Side-chain replacements in a minibinder against a DUF5615 protein

The starting design is a helical minibinder of 93 residues, modelled against a DUF5615 domain-containing protein from Clostridia. All structures and binding outcomes here are computational predictions, and none comes from an assay.

Target sequence: MNFVADESVDRDIVIAIRSSGHMVTYVAEMEPGITDEVVLNLANKLQAVLITSDKDFGEIVFRQGRVAAGVVLVRLMALSQETKARLVAGELNKHLDELRGAFSVITRNRLRIRKMR

Starting design: DLEELKAEFDKLLGFFTPEERAAVKKYKKELEKLIKEYAENPEEFEKNPEKRERLRQVIGSGVFQADMIAIDTGKSSDEIDQIIDRIMEKYLQ

The predicted pose of the binder on its target:
């Protein structure tokens, strides 16, 4: 599956998702100054699910419904980077088919999947 | 119809302290304003695409922020999630 991760996503999370056999375009590996608008356009061009840990960006995307392939907002608190990476990769792999066209939130308790309309 | 929306939103915010609700206070005020405008002239409200879009945006931002408050304060629960899901299903289609 194709993912786009913005700069708010920890590198260890990106590595774990890639190690599961997925394609991840990671904005932190691109040129500095990439705007949120460019990230959204890239996700749609690649038909990729957007991953972000930035709740302000997540709110804008949720409100506007601008990523057709789907969105995953990562909201993990008080966990080690290794634990966050394992949890995110595990939840994504369990629910791959359900992520498309959805706004999903990963918390410590679960992945919540909401279909966009 | 919009009174049910207000009741669900108030129920959702009832899980939080006044300090925790600060992030949603402006959306609650805007929602109450829009509900009042709807009640005064429902036909004119429904004919106005800008007002319908504003209502949709206020509802979306309000439930999003309430969900983030629940996460940030450790108050996430099935009951909170069910209220949010009902609001989204019925009003944000």

The binder sits mainly on its fourth and fifth helices. From helix 4, Phe64 and Met68 lie against a patch of the target that includes Lys55, Phe62 and Leu73. The binder's Asp67, Asp72, Asp81 and Asp85 pair with basic target residues, while its Tyr27, Ser61 and Gln65 hydrogen-bond to the target's Glu59.

Each step makes one or more replacements in the binder and is compared with the reference, the best design so far.

Q: What does I80V do in helix 5?

A: Predicted binding is unchanged. Neither isoleucine nor the smaller valine keeps a lasting contact with the target, which may be why the position tolerates losing a carbon. The starting design remains the reference.

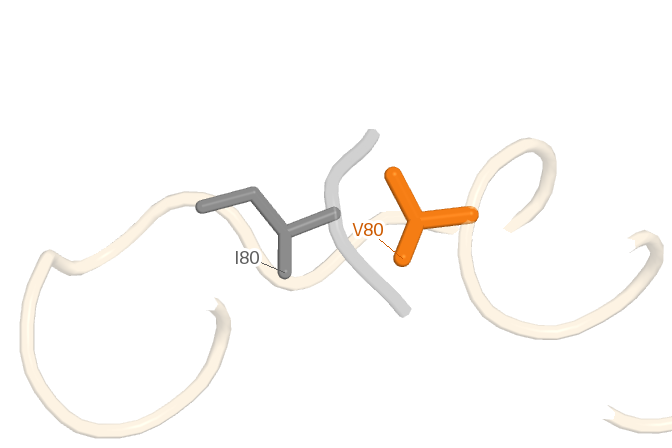
I80V has no target residue near enough to draw; close-ups show old side chains in gray, new ones in orange and target residues in blue. These views use one predicted model apiece and draw its polar contacts as dashes; the text goes by what most predictions agree on, which may be fewer bonds.

Q: How does D81E/I84Y, also in helix 5, compare?

A: It is about level by the score and is not kept. The binder's Asp81 pairs with the target's Arg110 and Arg112, whereas the longer Glu81 pairs with Arg112 and Arg114. Tyr84 rests against Arg114, which Ile84 only grazes, but the binder's Asp85 and Met88 lose their hold on that arginine. The gains and losses appear to offset each other.

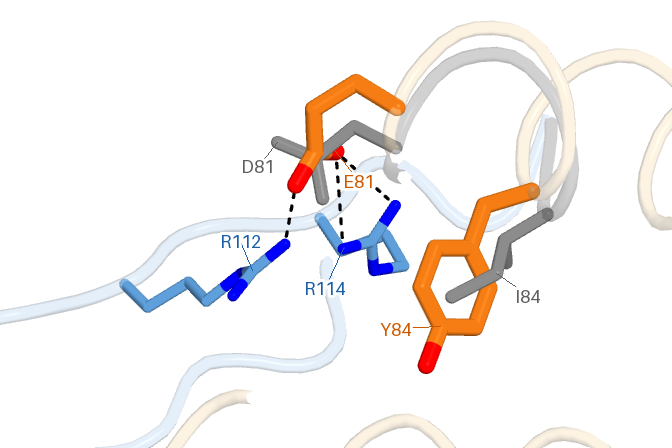
D81E/I84Y with the target's Arg112 and Arg114, the old binder laid onto the new pose.

Q: What follows from D67E/M68L in helix 4?

A: Predicted binding holds steady, and the reference stays. Glu67 keeps the aspartate's salt bridges to the target's Arg112 and Arg114. Leu68, like methionine, lies against the target's Lys55 and Arg75, but trades Leu73 for Val105. Both replacements preserve the chemistry of their positions, a likely reason they are tolerated.

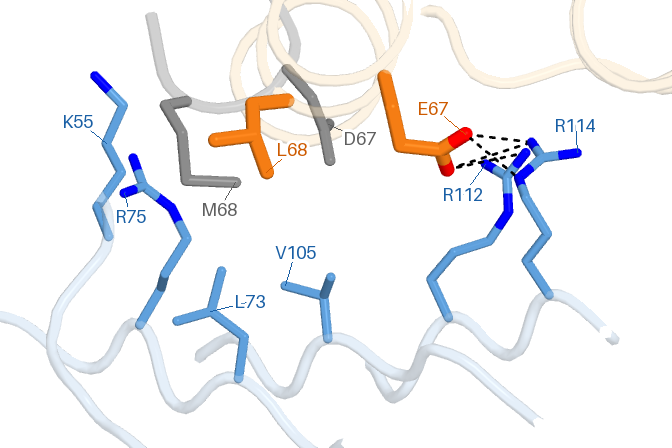
D67E/M68L with the target's Lys55, Leu73, Arg75, Val105, Arg112 and Arg114.

Q: How does the binder respond to Q65P/D81P?

A: It underperforms badly in silico and is dropped. In the reference, Gln65 hydrogen-bonds to the target's Glu59 and Asp81 pairs with its Arg110 and Arg112. The variant cannot be placed reliably on the target. Proline lacks a backbone amide hydrogen and tends to break helices, so distortion of helix 4, helix 5 or both is plausible.

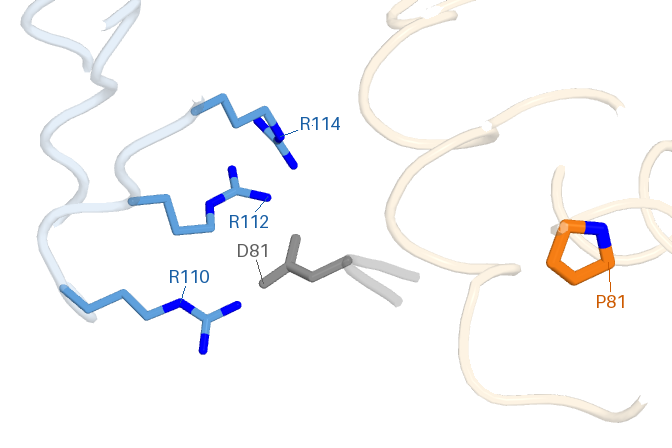
D81P with the target's Arg110, Arg112 and Arg114, the variant laid onto the earlier design's pose.

Q: What happens with Q65M alone?

A: Predicted binding is essentially unchanged, so it is not adopted. Methionine gives up the glutamine's hydrogen bond to the target's Glu59 and finds no stable partner, and the binder's Tyr27 also lets go of Glu59. The Gln65 bond thus seems dispensable, and its loss alone is unlikely to explain the previous step.

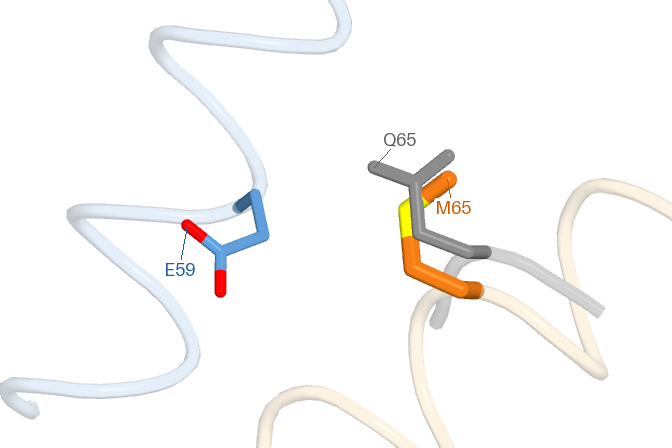
Q65M with the target's Glu59.

Q: What is the effect of M68D?

A: Predicted binding is sharply reduced, and the replacement is discarded. The binder's Met68 lies against the target's Lys55, Leu73 and Arg75, while the aspartate variant has no dependable pose. Although two of those neighbours are basic, the site probably wants a greasy side chain against the leucine and their carbon stems. That also fits the earlier tolerance of leucine.

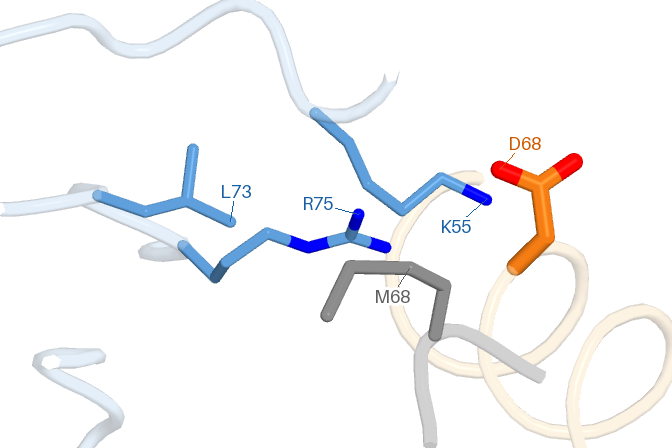
M68D with the target's Lys55, Leu73 and Arg75.

Q: Where does Q57E/D85E leave the design?

A: Predicted binding is improved, and this becomes the reference. In helix 4, Glu57 turns the glutamine's hydrogen bond with the target's Arg63 into a salt bridge. In helix 5, Glu85 only skims the target's Arg114, with which Asp85 forms a salt bridge. The new charge pair is an appealing explanation, but the two replacements are not tested separately.

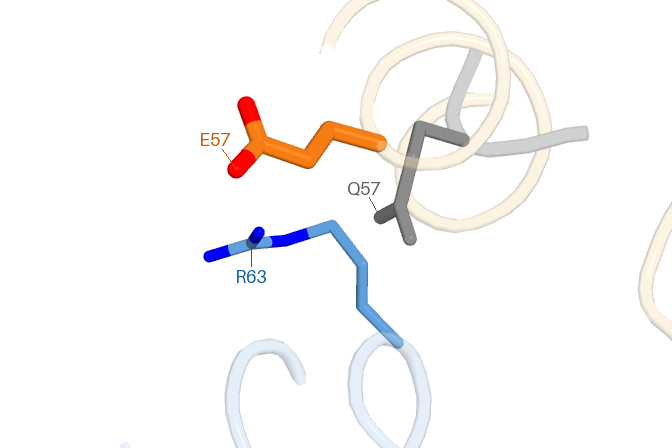
Q57E with the target's Arg63.

Q: What does E53T do in helix 4?

A: It outperforms the reference in silico and is carried forward. Neither Glu53 nor Thr53 stays in touch with the target, so direct contacts do not explain the gain. The modelled contacts do shift nearby: in the new reference, the binder's Asp81 and Glu85 both pair with the target's Arg114.

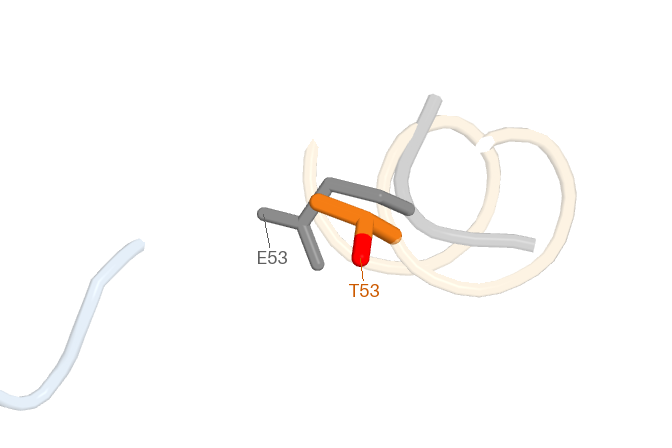
E53T, with no target residue near enough to draw.

Q: How does D81G/I84A fare?

A: It is far inferior by the score and is set aside. The binder's Asp81 forms a salt bridge with the target's Arg114, and Ile84 leans on the same arginine. Glycine and alanine hardly reach it. Lost charge, lost packing and glycine's tendency to loosen a helix could all contribute.

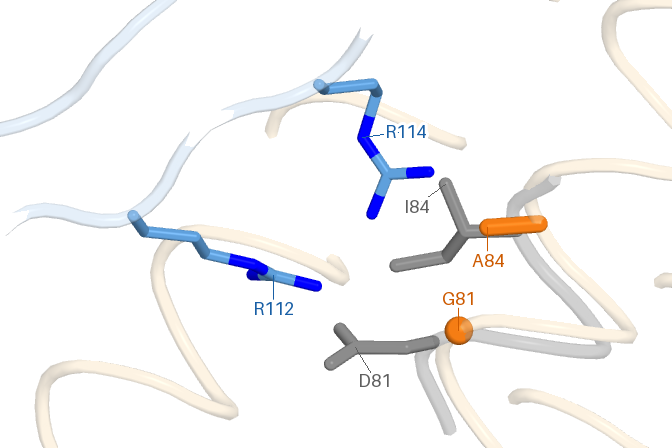
D81G/I84A with the target's Arg112 and Arg114.

Q: What comes of D72N in helix 4?

A: It is predicted to destabilize the complex greatly, and the reference stands. The binder's Asp72 forms a salt bridge with the target's Arg75, whereas Asn72 holds no lasting contact. The two side chains are nearly the same size, so this single replacement points to the negative charge as the feature that matters.

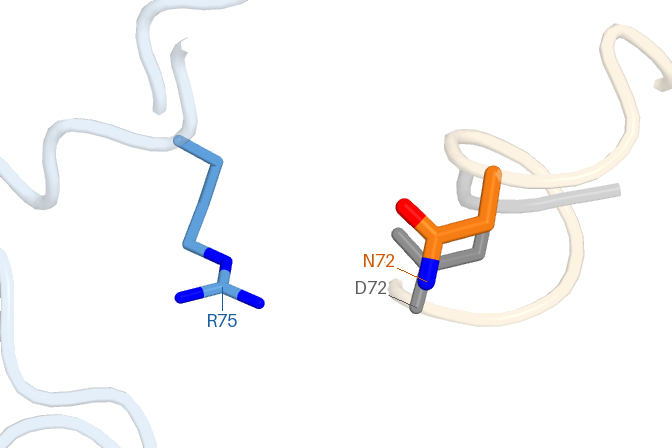
D72N with the target's Arg75.

Q: How does A22K/E57Q/E85D compare?

A: Predicted binding is reduced, and the set is not kept. Position 22, in helix 2, stays clear of the target as either residue. The other replacements undo Q57E/D85E, yet in these models either residue at 57 rests on the target's Arg63, and either acid at 85 pairs with its Arg114. The result agrees with the earlier gain, but the contacts do not explain it, and Lys22 may share responsibility.

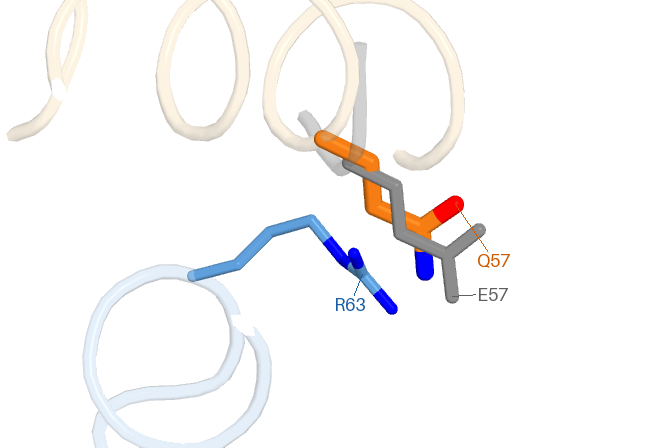
E57Q with the target's Arg63.

Q: What is the result of E40A/G62M/V63I?

A: It is superior by the score and becomes the reference. The binder's positions 40 and 62, in helices 2 and 4, have no persistent target contact before or after. Its Ile63 meets the target's Phe62 as valine does, with an extra carbon to offer. Fuller packing may help, as may a firmer helix once glycine is gone, but no one replacement can be credited.

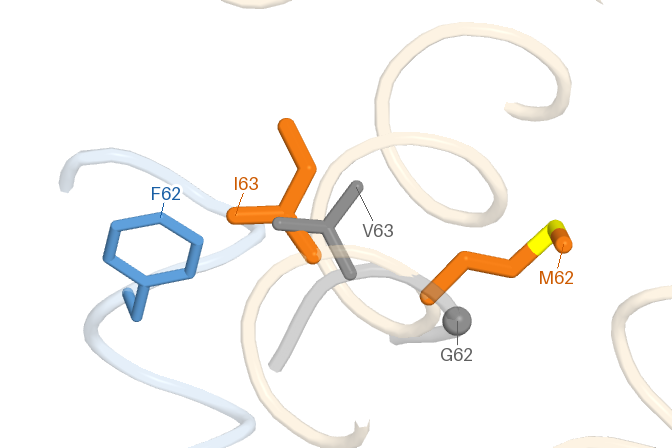
G62M/V63I with the target's Phe62.

Q: What does P18E/G60A/I71E bring?

A: Predicted binding is about the same, so the reference is retained. Position 18, in a loop, remains out of contact. In helix 4, Ala60 settles against the target's Phe62 and Arg63, which glycine only brushes. Glu71 exchanges the isoleucine's packing on the target's Val105 for a hydrogen bond to Thr107 and a salt bridge to Arg112. Meanwhile the binder's Ser61 loses its hydrogen bonds to the target's Glu59 and Arg63, perhaps cancelling any benefit.

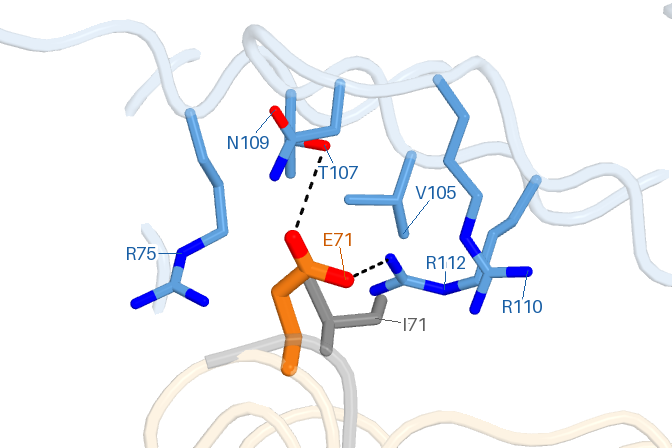
I71E with the target's Arg75, Val105, Thr107, Asn109, Arg110 and Arg112.

Q: How does the design take F64Y/M88E?

A: Predicted binding is heavily reduced, and the pair is dropped. The binder's Phe64 nestles among the target's Lys55, Gly58, Glu59, Phe62, Leu73 and Phe103. Tyr64 keeps these neighbours and adds hydrogen bonding to the backbone of Lys55 and to Glu59. In helix 5, Glu88 replaces the methionine's packing on the target's Arg114 and Met116 with a salt bridge to Arg114. Burying a hydroxyl or losing nonpolar packing may cost more than the new bonds repay.

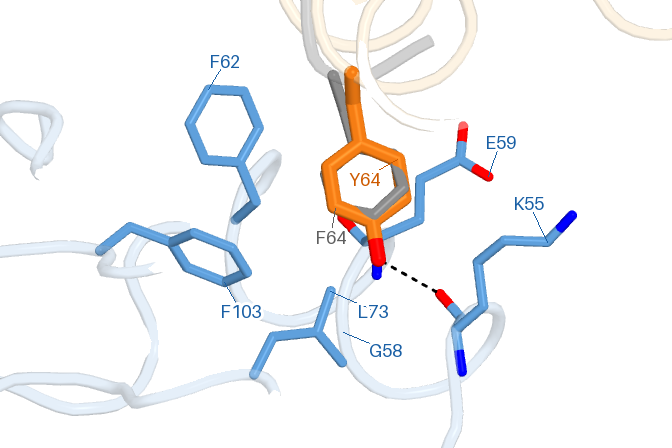
F64Y with the target's Lys55, Gly58, Glu59, Phe62, Leu73 and Phe103.

Q: What happens with Y27R in helix 2?

A: It underperforms in silico and is not adopted. Tyr27 hydrogen-bonds to the target's Glu59, but arginine finds no steady partner despite its complementary charge. The binder's Ser61 also loses its bond to the target's Arg63, and Glu85 its bridge to Arg114. Repulsion from Arg63 or loss of the ring may be responsible, since the Tyr27 bond disappears without penalty under Q65M.

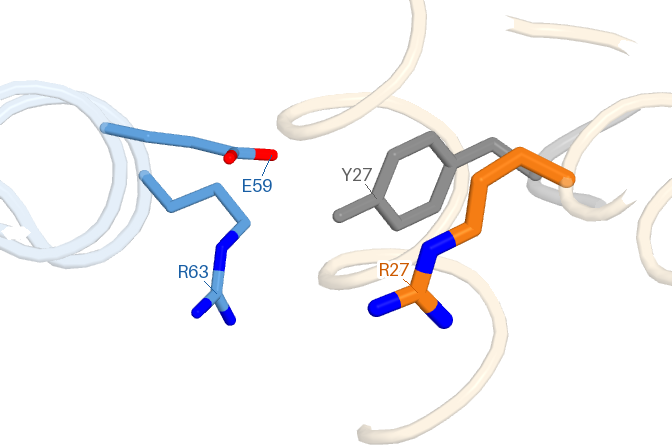
Y27R with the target's Glu59 and Arg63.

Q: What is the outcome of I63F/D67E/S76N?

A: It is predicted to destabilize the complex substantially and is discarded. The binder's Phe63 still meets the target's Phe62, and Glu67 keeps the bridges to its Arg112 and Arg114. In a loop, Asn76 retains the serine's hydrogen bond to the target's Arg110 and adds bonding to Arg112, though the binder's Tyr27 releases Glu59. These contacts do not account for so large a drop. With D67E tolerated earlier, the bulky ring or the altered loop is the likelier cause.

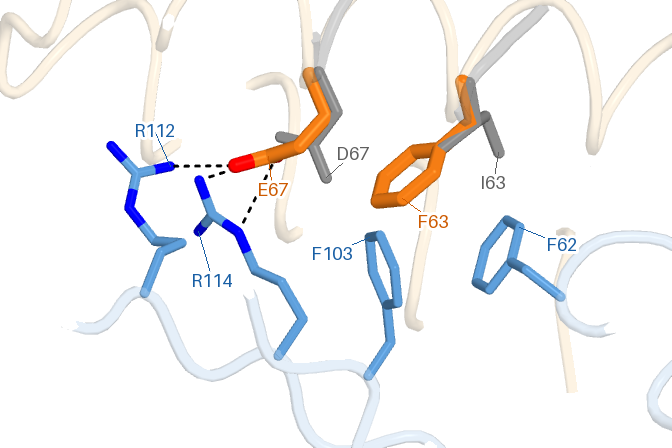
I63F/D67E with the target's Phe62, Phe103, Arg112 and Arg114.

Q: Where does S61G/E85S lead?

A: It is inferior by the score, so the reference stays. The binder's Ser61 hydrogen-bonds to the target's Glu59 and Arg63, which glycine scarcely contacts, and Ser85 lacks the glutamate's salt bridge to Arg114. The binder's Tyr27 picks up contacts with Glu59 and Arg63, apparently not enough to compensate. Either replacement could be costly, and glycine may also loosen helix 4.

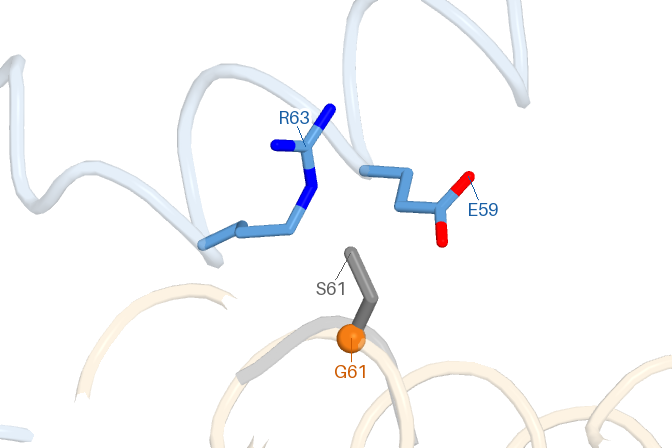
S61G with the target's Glu59 and Arg63.

Q: How does F64W/S76N/M88V fare?

A: Predicted binding is greatly reduced, and the set is not kept. The binder's Trp64 hydrogen-bonds to the backbone of the target's Lys55 but loses the phenylalanine's packing against Lys55 and Phe103. Asn76 only grazes the target's Arg110, to which serine bonds, and Val88 keeps the methionine's contact with Met116 but not with Arg114. The larger ring may fit poorly, although the other replacements could contribute.

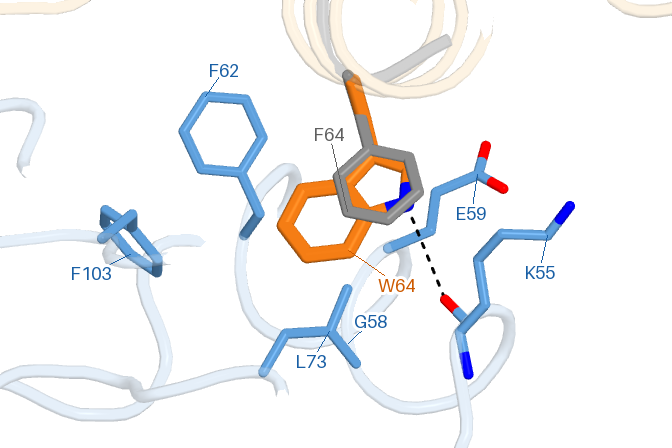
F64W with the target's Lys55, Gly58, Glu59, Phe62, Leu73 and Phe103.

The best design overall carries E40A/E53T/Q57E/G62M/V63I/D85E. Its predicted binding is much improved over the start, and its interface is modelled with confidence.

Final design: DLEELKAEFDKLLGFFTPEERAAVKKYKKELEKLIKEYAANPEEFEKNPEKRTRLREVIGSMIFQADMIAIDTGKSSDEIDQIIERIMEKYLQ

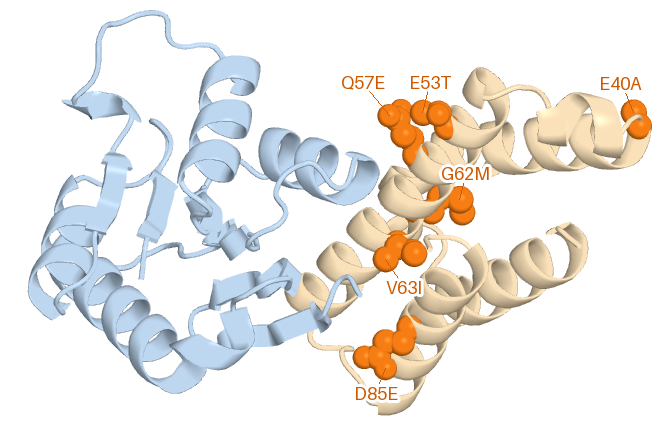
The whole final complex, with the target in pale blue, the binder in pale orange and side chains that differ from the start as orange spheres.

For this target, the predictions favor a nonpolar centre bordered by acids. The centre is the binder's Phe64, set among target residues including Phe62, Leu73 and Phe103, with methionine or leucine at 68 and isoleucine at 63. The binder's Ile84 and Met88 extend the packing along the target's Arg114. Among the acids, the clearest case is the binder's Asp72 facing Arg75. The favored design also has acids at 67, 81 and 85 for the target's Arg112 and Arg114, and Glu57 beside Arg63. The binder's Tyr27, Ser61 and Ser76 supply hydrogen bonds at the edge, while positions 65, 71 and 80 appear more forgiving.

The predictions argue against aspartate at 68, a neutral amide at 72 and arginine at 27. On evidence from combined replacements only, they also discourage proline or glycine substitutions in the contacting helices, larger rings at 63 or 64, and trading away Met88. Extra polar contacts do not by themselves improve predicted binding, and positions away from the target, such as 53, can still matter.